Substitutions in a minibinder for an Mth938-like domain-containing protein

The covered surface of this Mth938-like domain-containing protein, from Betaproteobacteria, includes its extended N-terminal segment, an exposed strand with nearby loops, and one face of a helix. An 82-residue minibinder lies across them, presenting its first helix and a small sheet.

Target sequence: MKLQPDSNQASYSISAQGQGFVEVNHVRHLQGICLGTDAAPEPWGCAGFAALTEADFTRLIALRPEIVIIGTGTQQQFPHPSLLQPLMAQGIGFEVMNTAAACRTYNILASEGRRVVAGLVVSPTNTGTPDDL

Starting binder: GLSEEDLREAAEYLARRARESGASEVLPESGNYPERSYQMMGIFRDEDTGNRVMIDMILRDADSEEELIENAELFVYPLPPQ

Predicted starting complex, target first:
């Protein structure tokens, strides 16, 4: 009726998120991903938040972001400051939040025409229980 | 601004997308996942004003589609003009 579905200007938008998945352009991913407004989703942070390294953050920088959004899983967690050093050194703004909020923020920033890159940790249904290992 | 009816229609659209995205059935009927929630996101244009909004809908366990939509949490974010 009054509200009609519209499109994001970005090539890649997050269409859904839940326990154990993130969906980009209606395609479901069962592990962590990184993506950008013009960069297709690729595996990222798949071993979980605690296993992130500086190299993982350098991969995000390679996508040439104006701003980086980090989704840390079901709970917000703060990465060790040394992991964020490459972003700070290049003057790239970043925000850290749980993955649900990150998906929402990514979509808002992408719809504003900004070059946003997201790294999204996807929490398994049982937080890495033997069934997920 | 937006009426409850306008938001309900958007919620119904997002609920249909949730079913189509591989839940394969209505979330409460997909079995033994009563506490599972899904976050569905969509961008909408208000045809009367031309303004865009992003709707973020949290779907929770419910006994029917009507209850699913009524129990959903909707977050509506105004978007800037294109």
């Amino acid at each position: 009726m009054k509200l009609q579905p519209d499109s994001n200007q970005a090539s890649y938008s997050i269409s859904a998120q839940g326990q154990g998945f993130v969906e980009v352009n209606h395609v479901r991913h069962l592990q962590g991903i990184c993506l950008g407004t013009d960069a297709a989703p690729e595996p990222w942070g798949c071993a979980g938040f605690a296993a992130l390294t500086e190299a993982d953050f350098t991969r995000l920088i390679a996508l040439r972001p104006e701003i980086v959004i980090i989704g840390t899983g079901t709970q917000q967690q703060f990465p060790h400051p040394s992991l964020l050093q490459p972003l700070m050194a290049q003057g790239i703004g970043f925000e850290v939040m749980n993955t649900a909020a990150a998906c929402r923020t990514y979509n808002i920033l992408a719809s504003e025409g900004r070059r946003v890159v997201a790294g999204l940790v996807v929490s398994p249904t049982n937080t890495g229980t033997p069934d997920d290992l | 601004g937006l009426s409850e009816e306008d938001l309900r229609e958007a919620a119904e659209y997002l609920a249909r997308r949730a079913r189509e995205s591989g839940a394969s059935e209505v979330l409460p009927e997909s079995g033994n996942y009563p506490e599972r929630s899904y976050q569905m996101m969509g961008i909408f244009r208000d045809e009367d004003t031309g303004n865009r909004v992003m709707i973020d809908m949290i779907l929770r366990d419910a006994d029917s589609e009507e209850e699913l939509i009524e129990n959903a949490e909707l977050f509506v974010y105004p978007l800037p003009p294109q």

All structures here, and all verdicts on whether binding rises, falls or holds, are computed rather than measured. Each mutant is made from the current lead, initially the starting binder.

Weaker or stronger: the binder with V26L, at a loop valine with no lasting target contact? Neither, the prediction says. The leucine also finds no steady partner, which may explain the tie. Binder Arg17 trades its hydrogen bond to the target's Ser15 backbone for one to His26. The starting binder stays.

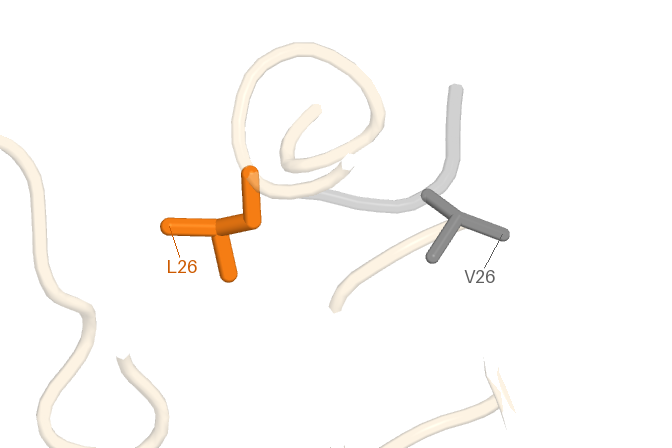
V26L, with the old binder overlaid on the new pose, the old side chain gray and the new orange; target residues, otherwise blue, are too distant to appear. Here and below, any dashes link polar atoms that lie close in one sampled model; a bond that most other predictions lack is treated as absent in the text.

Binder Met40 touches target Ala16, while Ile43 and Glu47 pair backbones with target Asp6 and Lys2. Is the combination M40A, I43S and E47V beneficial, detrimental or neutral? Severely detrimental in the prediction, with no reliable placement on the target. Shrinking two strand side chains may remove packing that supports the backbone pairing, but no single substitution can be blamed.

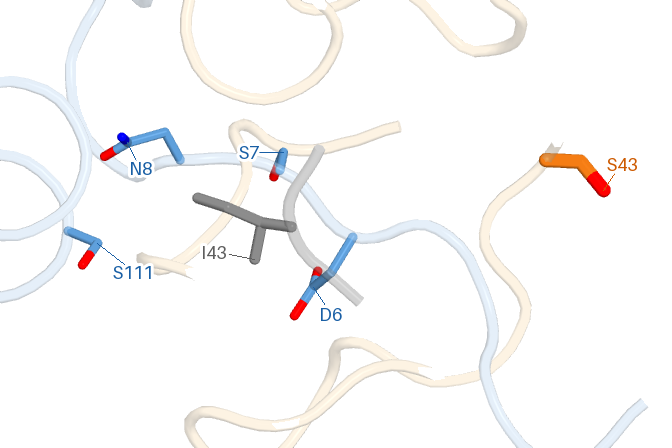
I43S overlaid on the earlier pose, near target Asp6, Ser7, Asn8 and Ser111.

Binder Asp6 rests against target Lys2 and Leu3, Ile43 against target Asp6 and Asn8, and Met54 against target Ile108. Is the binder worse after D6E, I43R and M54L? Yes, it is predicted to bind far worse, and its position becomes uncertain. A long, charged arginine may fit poorly in the isoleucine's place, though the other changes could contribute.

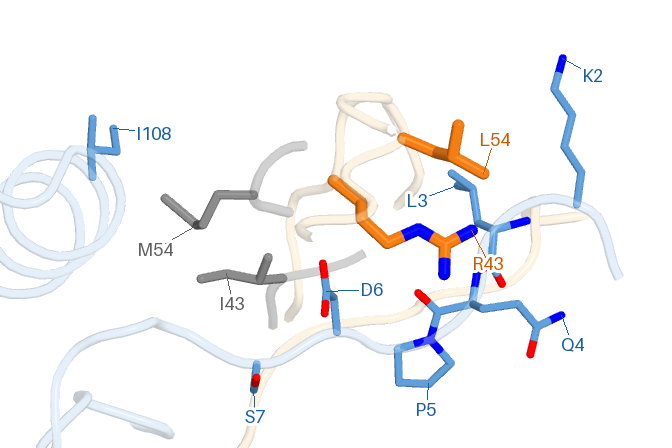
I43R and M54L overlaid on the earlier pose, with target Lys2 through Ser7 and Ile108.

Binder Arg8 has no steady partner, Met41 nestles among target Ile14, Ala16 and Cys103, and Asp56 forms a salt bridge with target Arg104. What do R8E, M41F and D56L do to binding? Nothing notable; predicted binding holds steady, and the current lead stays. Glu8 remains free, Phe41 exchanges Ala16 for target Arg104 and Asn107, and Leu56 touches Arg104 without the charge pairing. New packing may offset the lost bridge.

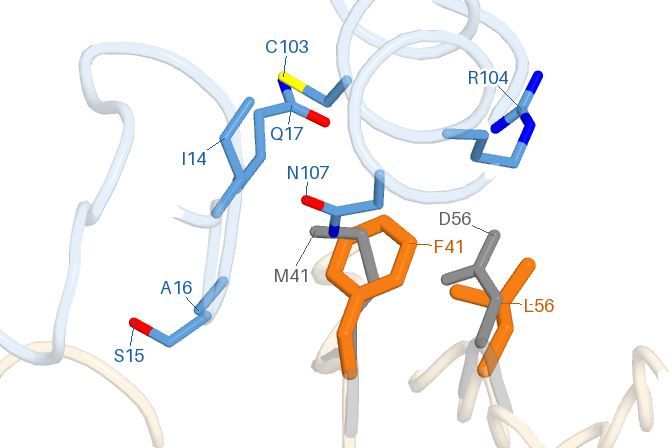
M41F and D56L among target Ile14 through Gln17, Cys103, Arg104 and Asn107.

Binder Arg36 hydrogen-bonds to the target's Gln19 backbone, Ile43 lies against target Asp6 and Asn8, and Arg52 grazes target Asp6, Ser7 and Ser111. Would I regret ordering R36Y, I43S and R52L together? Probably; predicted binding gets much worse, and no dependable complex emerges. Every mutant replacing Ile43 so far shares this fate, suggesting that its branched, nonpolar side chain matters, although none changes it alone.

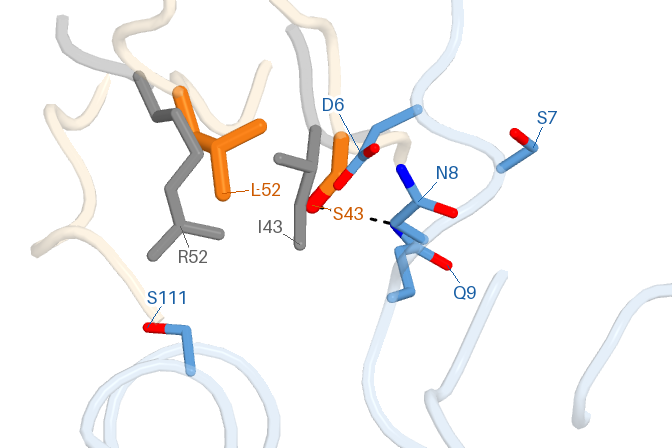
I43S and R52L near target Asp6 through Gln9 and Ser111.

Binder Asp6 contacts target Lys2 and Leu3, Val53 brushes Leu3, and Ala72 has no regular contact. What is the effect of D6K, V53A and A72S on predicted binding? Positive, and this becomes the current lead. Lys6 keeps the Leu3 contact, while Ala53 and Ser72 hold none. Binder Arg52 gains a salt bridge to target Asp6 as binder Asp46 loses one to Lys2. The new bridge may help, but credit cannot be divided among the substitutions.

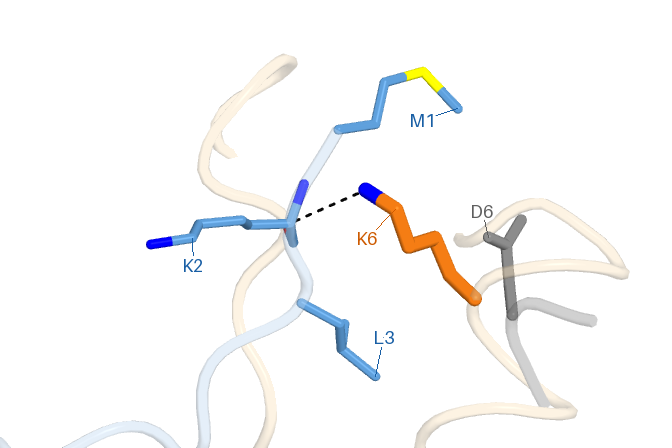
D6K beside target Met1, Lys2 and Leu3.

Weaker or stronger: the binder with R52E, at the arginine now paired with target Asp6? Weaker, as modelled. Glu52 hydrogen-bonds to target Asn8 instead. That probably cannot repay the cost of breaking a salt bridge and putting a negative charge near the aspartate.

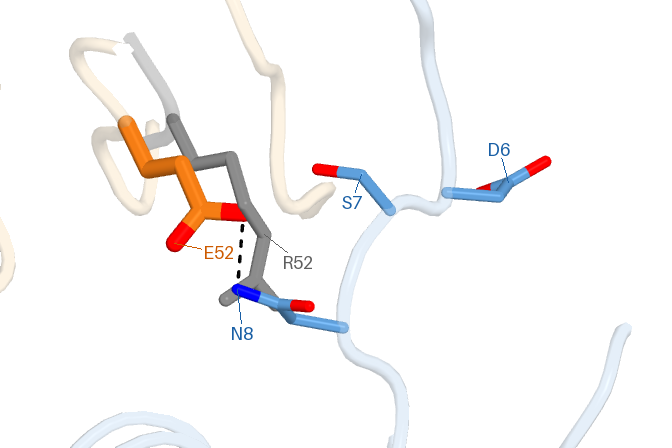
R52E with target Asp6, Ser7 and Asn8.

The binder's loop residue Glu47 pairs backbones with target Lys2 and leans on both Lys2 and Gln4. Is E47R beneficial, detrimental or neutral? Detrimental, by the prediction. Arg47 keeps those contacts and even adds a hydrogen bond to the target's Met1 backbone. Positive charge so close to Lys2 may outweigh that addition.

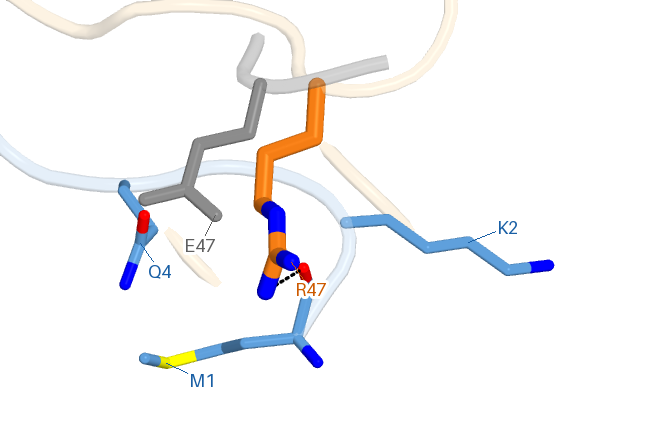
E47R with target Met1, Lys2 and Gln4.

Ser37, in the binder's first strand, only skims target Gly18 and Gln19. Is the binder worse after S37N than the current lead? Yes, it is expected to bind worse. Asn37 makes similarly faint contact, with target Gln17 and Gly18, so the contacts do not explain the loss.

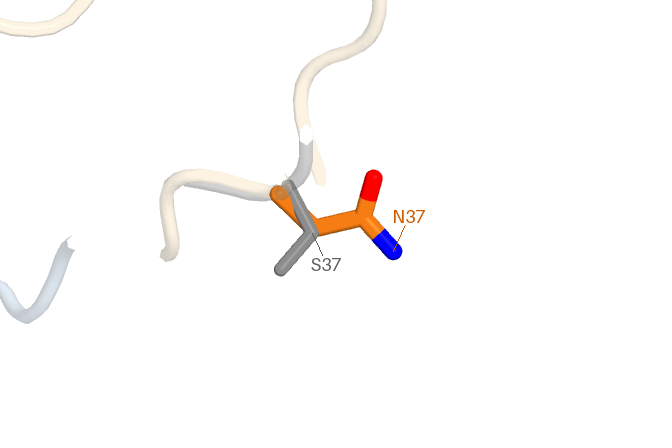
S37N, with no target residue near enough to show.

What does R45Q do to binding, given that binder Arg45 pairs backbones with target Gln4? It weakens predicted binding. Gln45 preserves that pairing, but among other shifts binder Ile43 and Arg52 lose their packing and salt bridge, respectively, with target Asp6. The positive charge of Arg45 may help keep that aspartate in place.

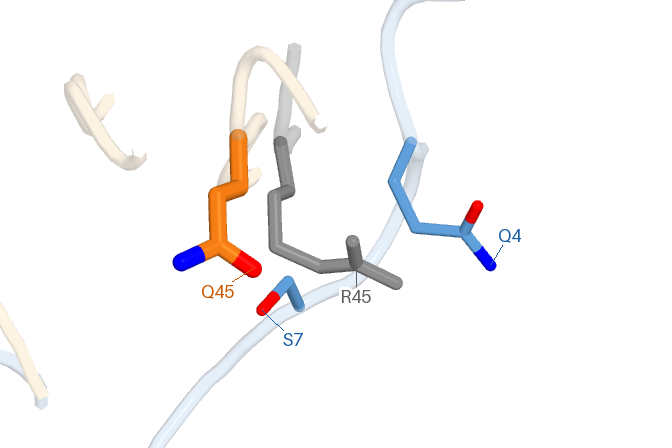
R45Q beside target Gln4 and Ser7.

Would I regret ordering K6Y, at the binder helix position that touches target Leu3? Probably; computed binding gets worse. Tyr6 reaches target Met1 and Lys2 as well as Leu3, while binder Met54 loses touch with target Asn107. Wider contact need not be better contact, and the cause of the decline is unclear.

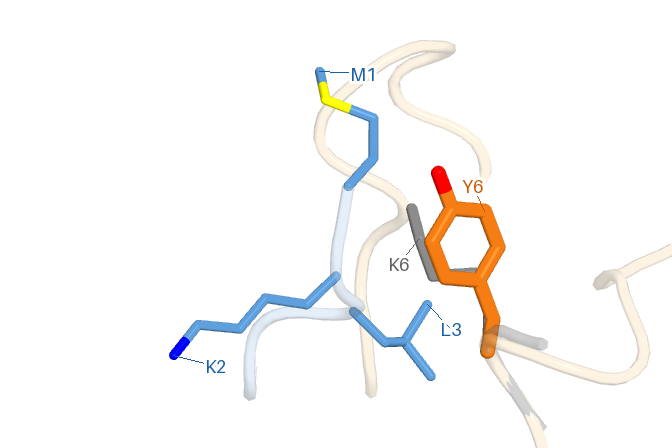
K6Y with target Met1, Lys2 and Leu3.

Binder Lys6 touches target Leu3, Gln39 hydrogen-bonds to the backbones of target Gln17 and Ala100, and Phe44 sits against target Leu3 and Pro5. What is the predicted effect of K6S, Q39R and F44N? Negative, and heavily so, leaving no trustworthy bound arrangement. Asparagine gives up a hydrophobic ring, and arginine brings like charge near target Arg104. Either could hurt, as could losing Lys6.

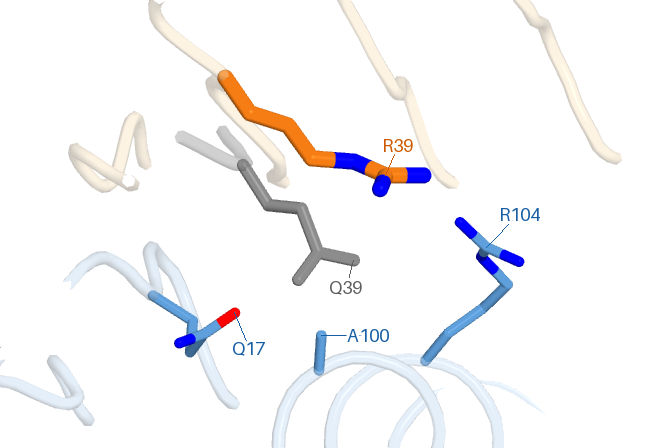
Q39R overlaid on the earlier pose, near target Gln17, Ala100 and Arg104.

Arg17, on the binder's first helix, hydrogen-bonds to the target's Ser15 backbone and lies against His26. Weaker or stronger with R17F? Much weaker, according to the prediction. Phe17 still meets His26, but its ring cannot donate a hydrogen bond. Since the first mutant tolerates moving that bond to His26, having a polar anchor here may matter more than its exact partner.

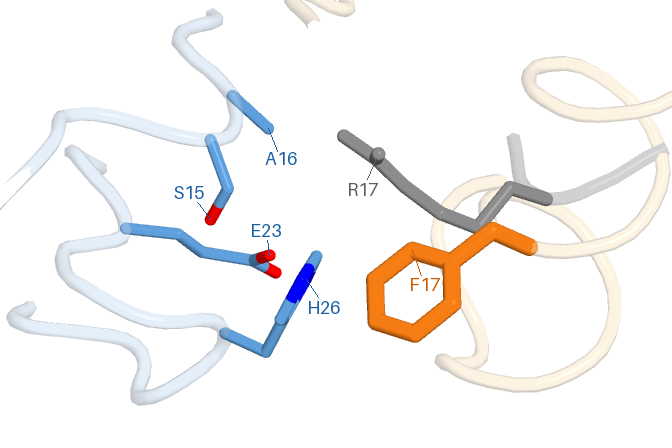
R17F with target Ser15, Ala16, Glu23 and His26.

In the current lead, which carries D6K, V53A and A72S, Val26 still has no lasting target contact. Is V26L beneficial, detrimental or neutral here? Beneficial, as computed, and it is carried forward. Leu26 now settles against target Phe21 and Arg28, while binder Tyr38 gives up contacts with both. The longer side chain probably helps only when it reaches this patch, which it does not in the starting background.

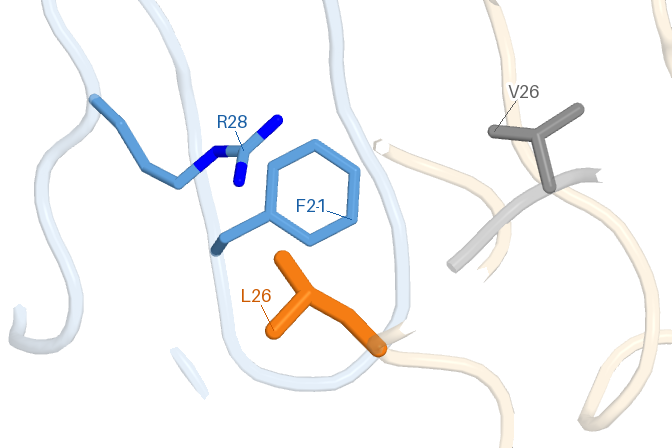
V26L beside target Phe21 and Arg28, with the old binder overlaid on the new pose.

Met54, in the binder's second strand, meets Arg104, Asn107 and Ile108 on the target helix. Is the binder worse after M54F? No, it is predicted to bind better and becomes the current lead. Phe54 keeps the same partners, binder Phe75 joins in against Arg104 and Ile108, and binder Tyr77 moves its hydrogen bond from Arg104 to target Glu112. A broad, rigid ring may cover the helix better and organize its aromatic neighbours.

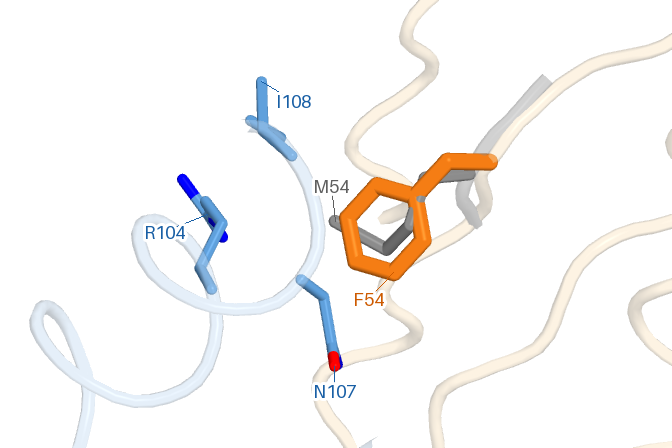
M54F against target Arg104, Asn107 and Ile108.

What does Y33P do to binding, at a binder loop tyrosine with no persistent target contact? Nothing notable; predicted binding stays level, and the substitution is not kept. Pro33 also stays off the target, and the loop apparently tolerates its restricted backbone.

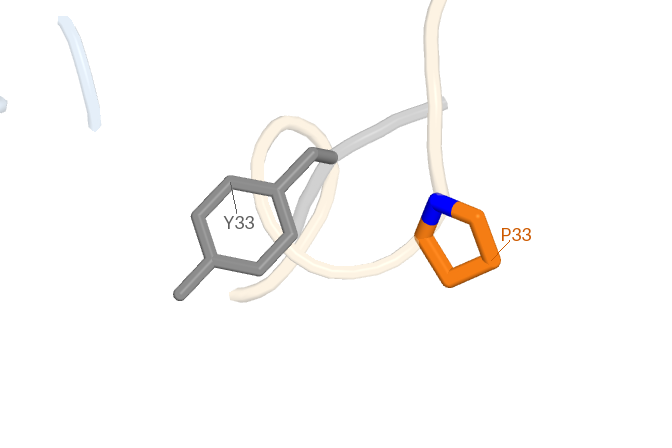
Y33P, with the old binder overlaid on the new pose and no target residue within view.

The best design overall carries D6K, V26L, V53A, M54F and A72S. It is predicted to bind far better than the starting binder, with a confidently modelled interface.

Final binder: GLSEEKLREAAEYLARRARESGASELLPESGNYPERSYQMMGIFRDEDTGNRAFIDMILRDADSEEELIENSELFVYPLPPQ

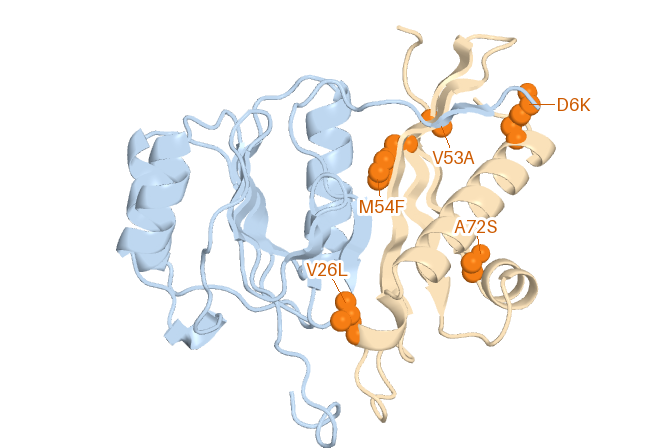
The final complex, with the target pale blue, the binder pale orange and side chains that differ from the start as orange spheres.

What does this target want from a binder? The predictions favor a strand that pairs backbones with two target segments: binder Gln39 and Met41 with target Gln17 and Ser15, and binder Ile43, Arg45 and the adjoining Glu47 with target Asp6, Gln4 and Lys2. Nonpolar side chains at binder positions 41, 43 and 44 appear to support this pairing, though that evidence comes from combined substitutions.

Around the strand, the predictions favor a hydrogen-bond donor such as arginine at binder position 17, and arginines at 45 and 52 near target Asp6. They also favor leucine at 26, provided it reaches target Phe21 and Arg28, and phenylalanine at 54 against the target helix. They argue against phenylalanine at 17, negative charge at 52, positive charge at 47, glutamine at 45, tyrosine at 6 and asparagine at 37, and more tentatively against polar replacements for binder Ile43 and Phe44.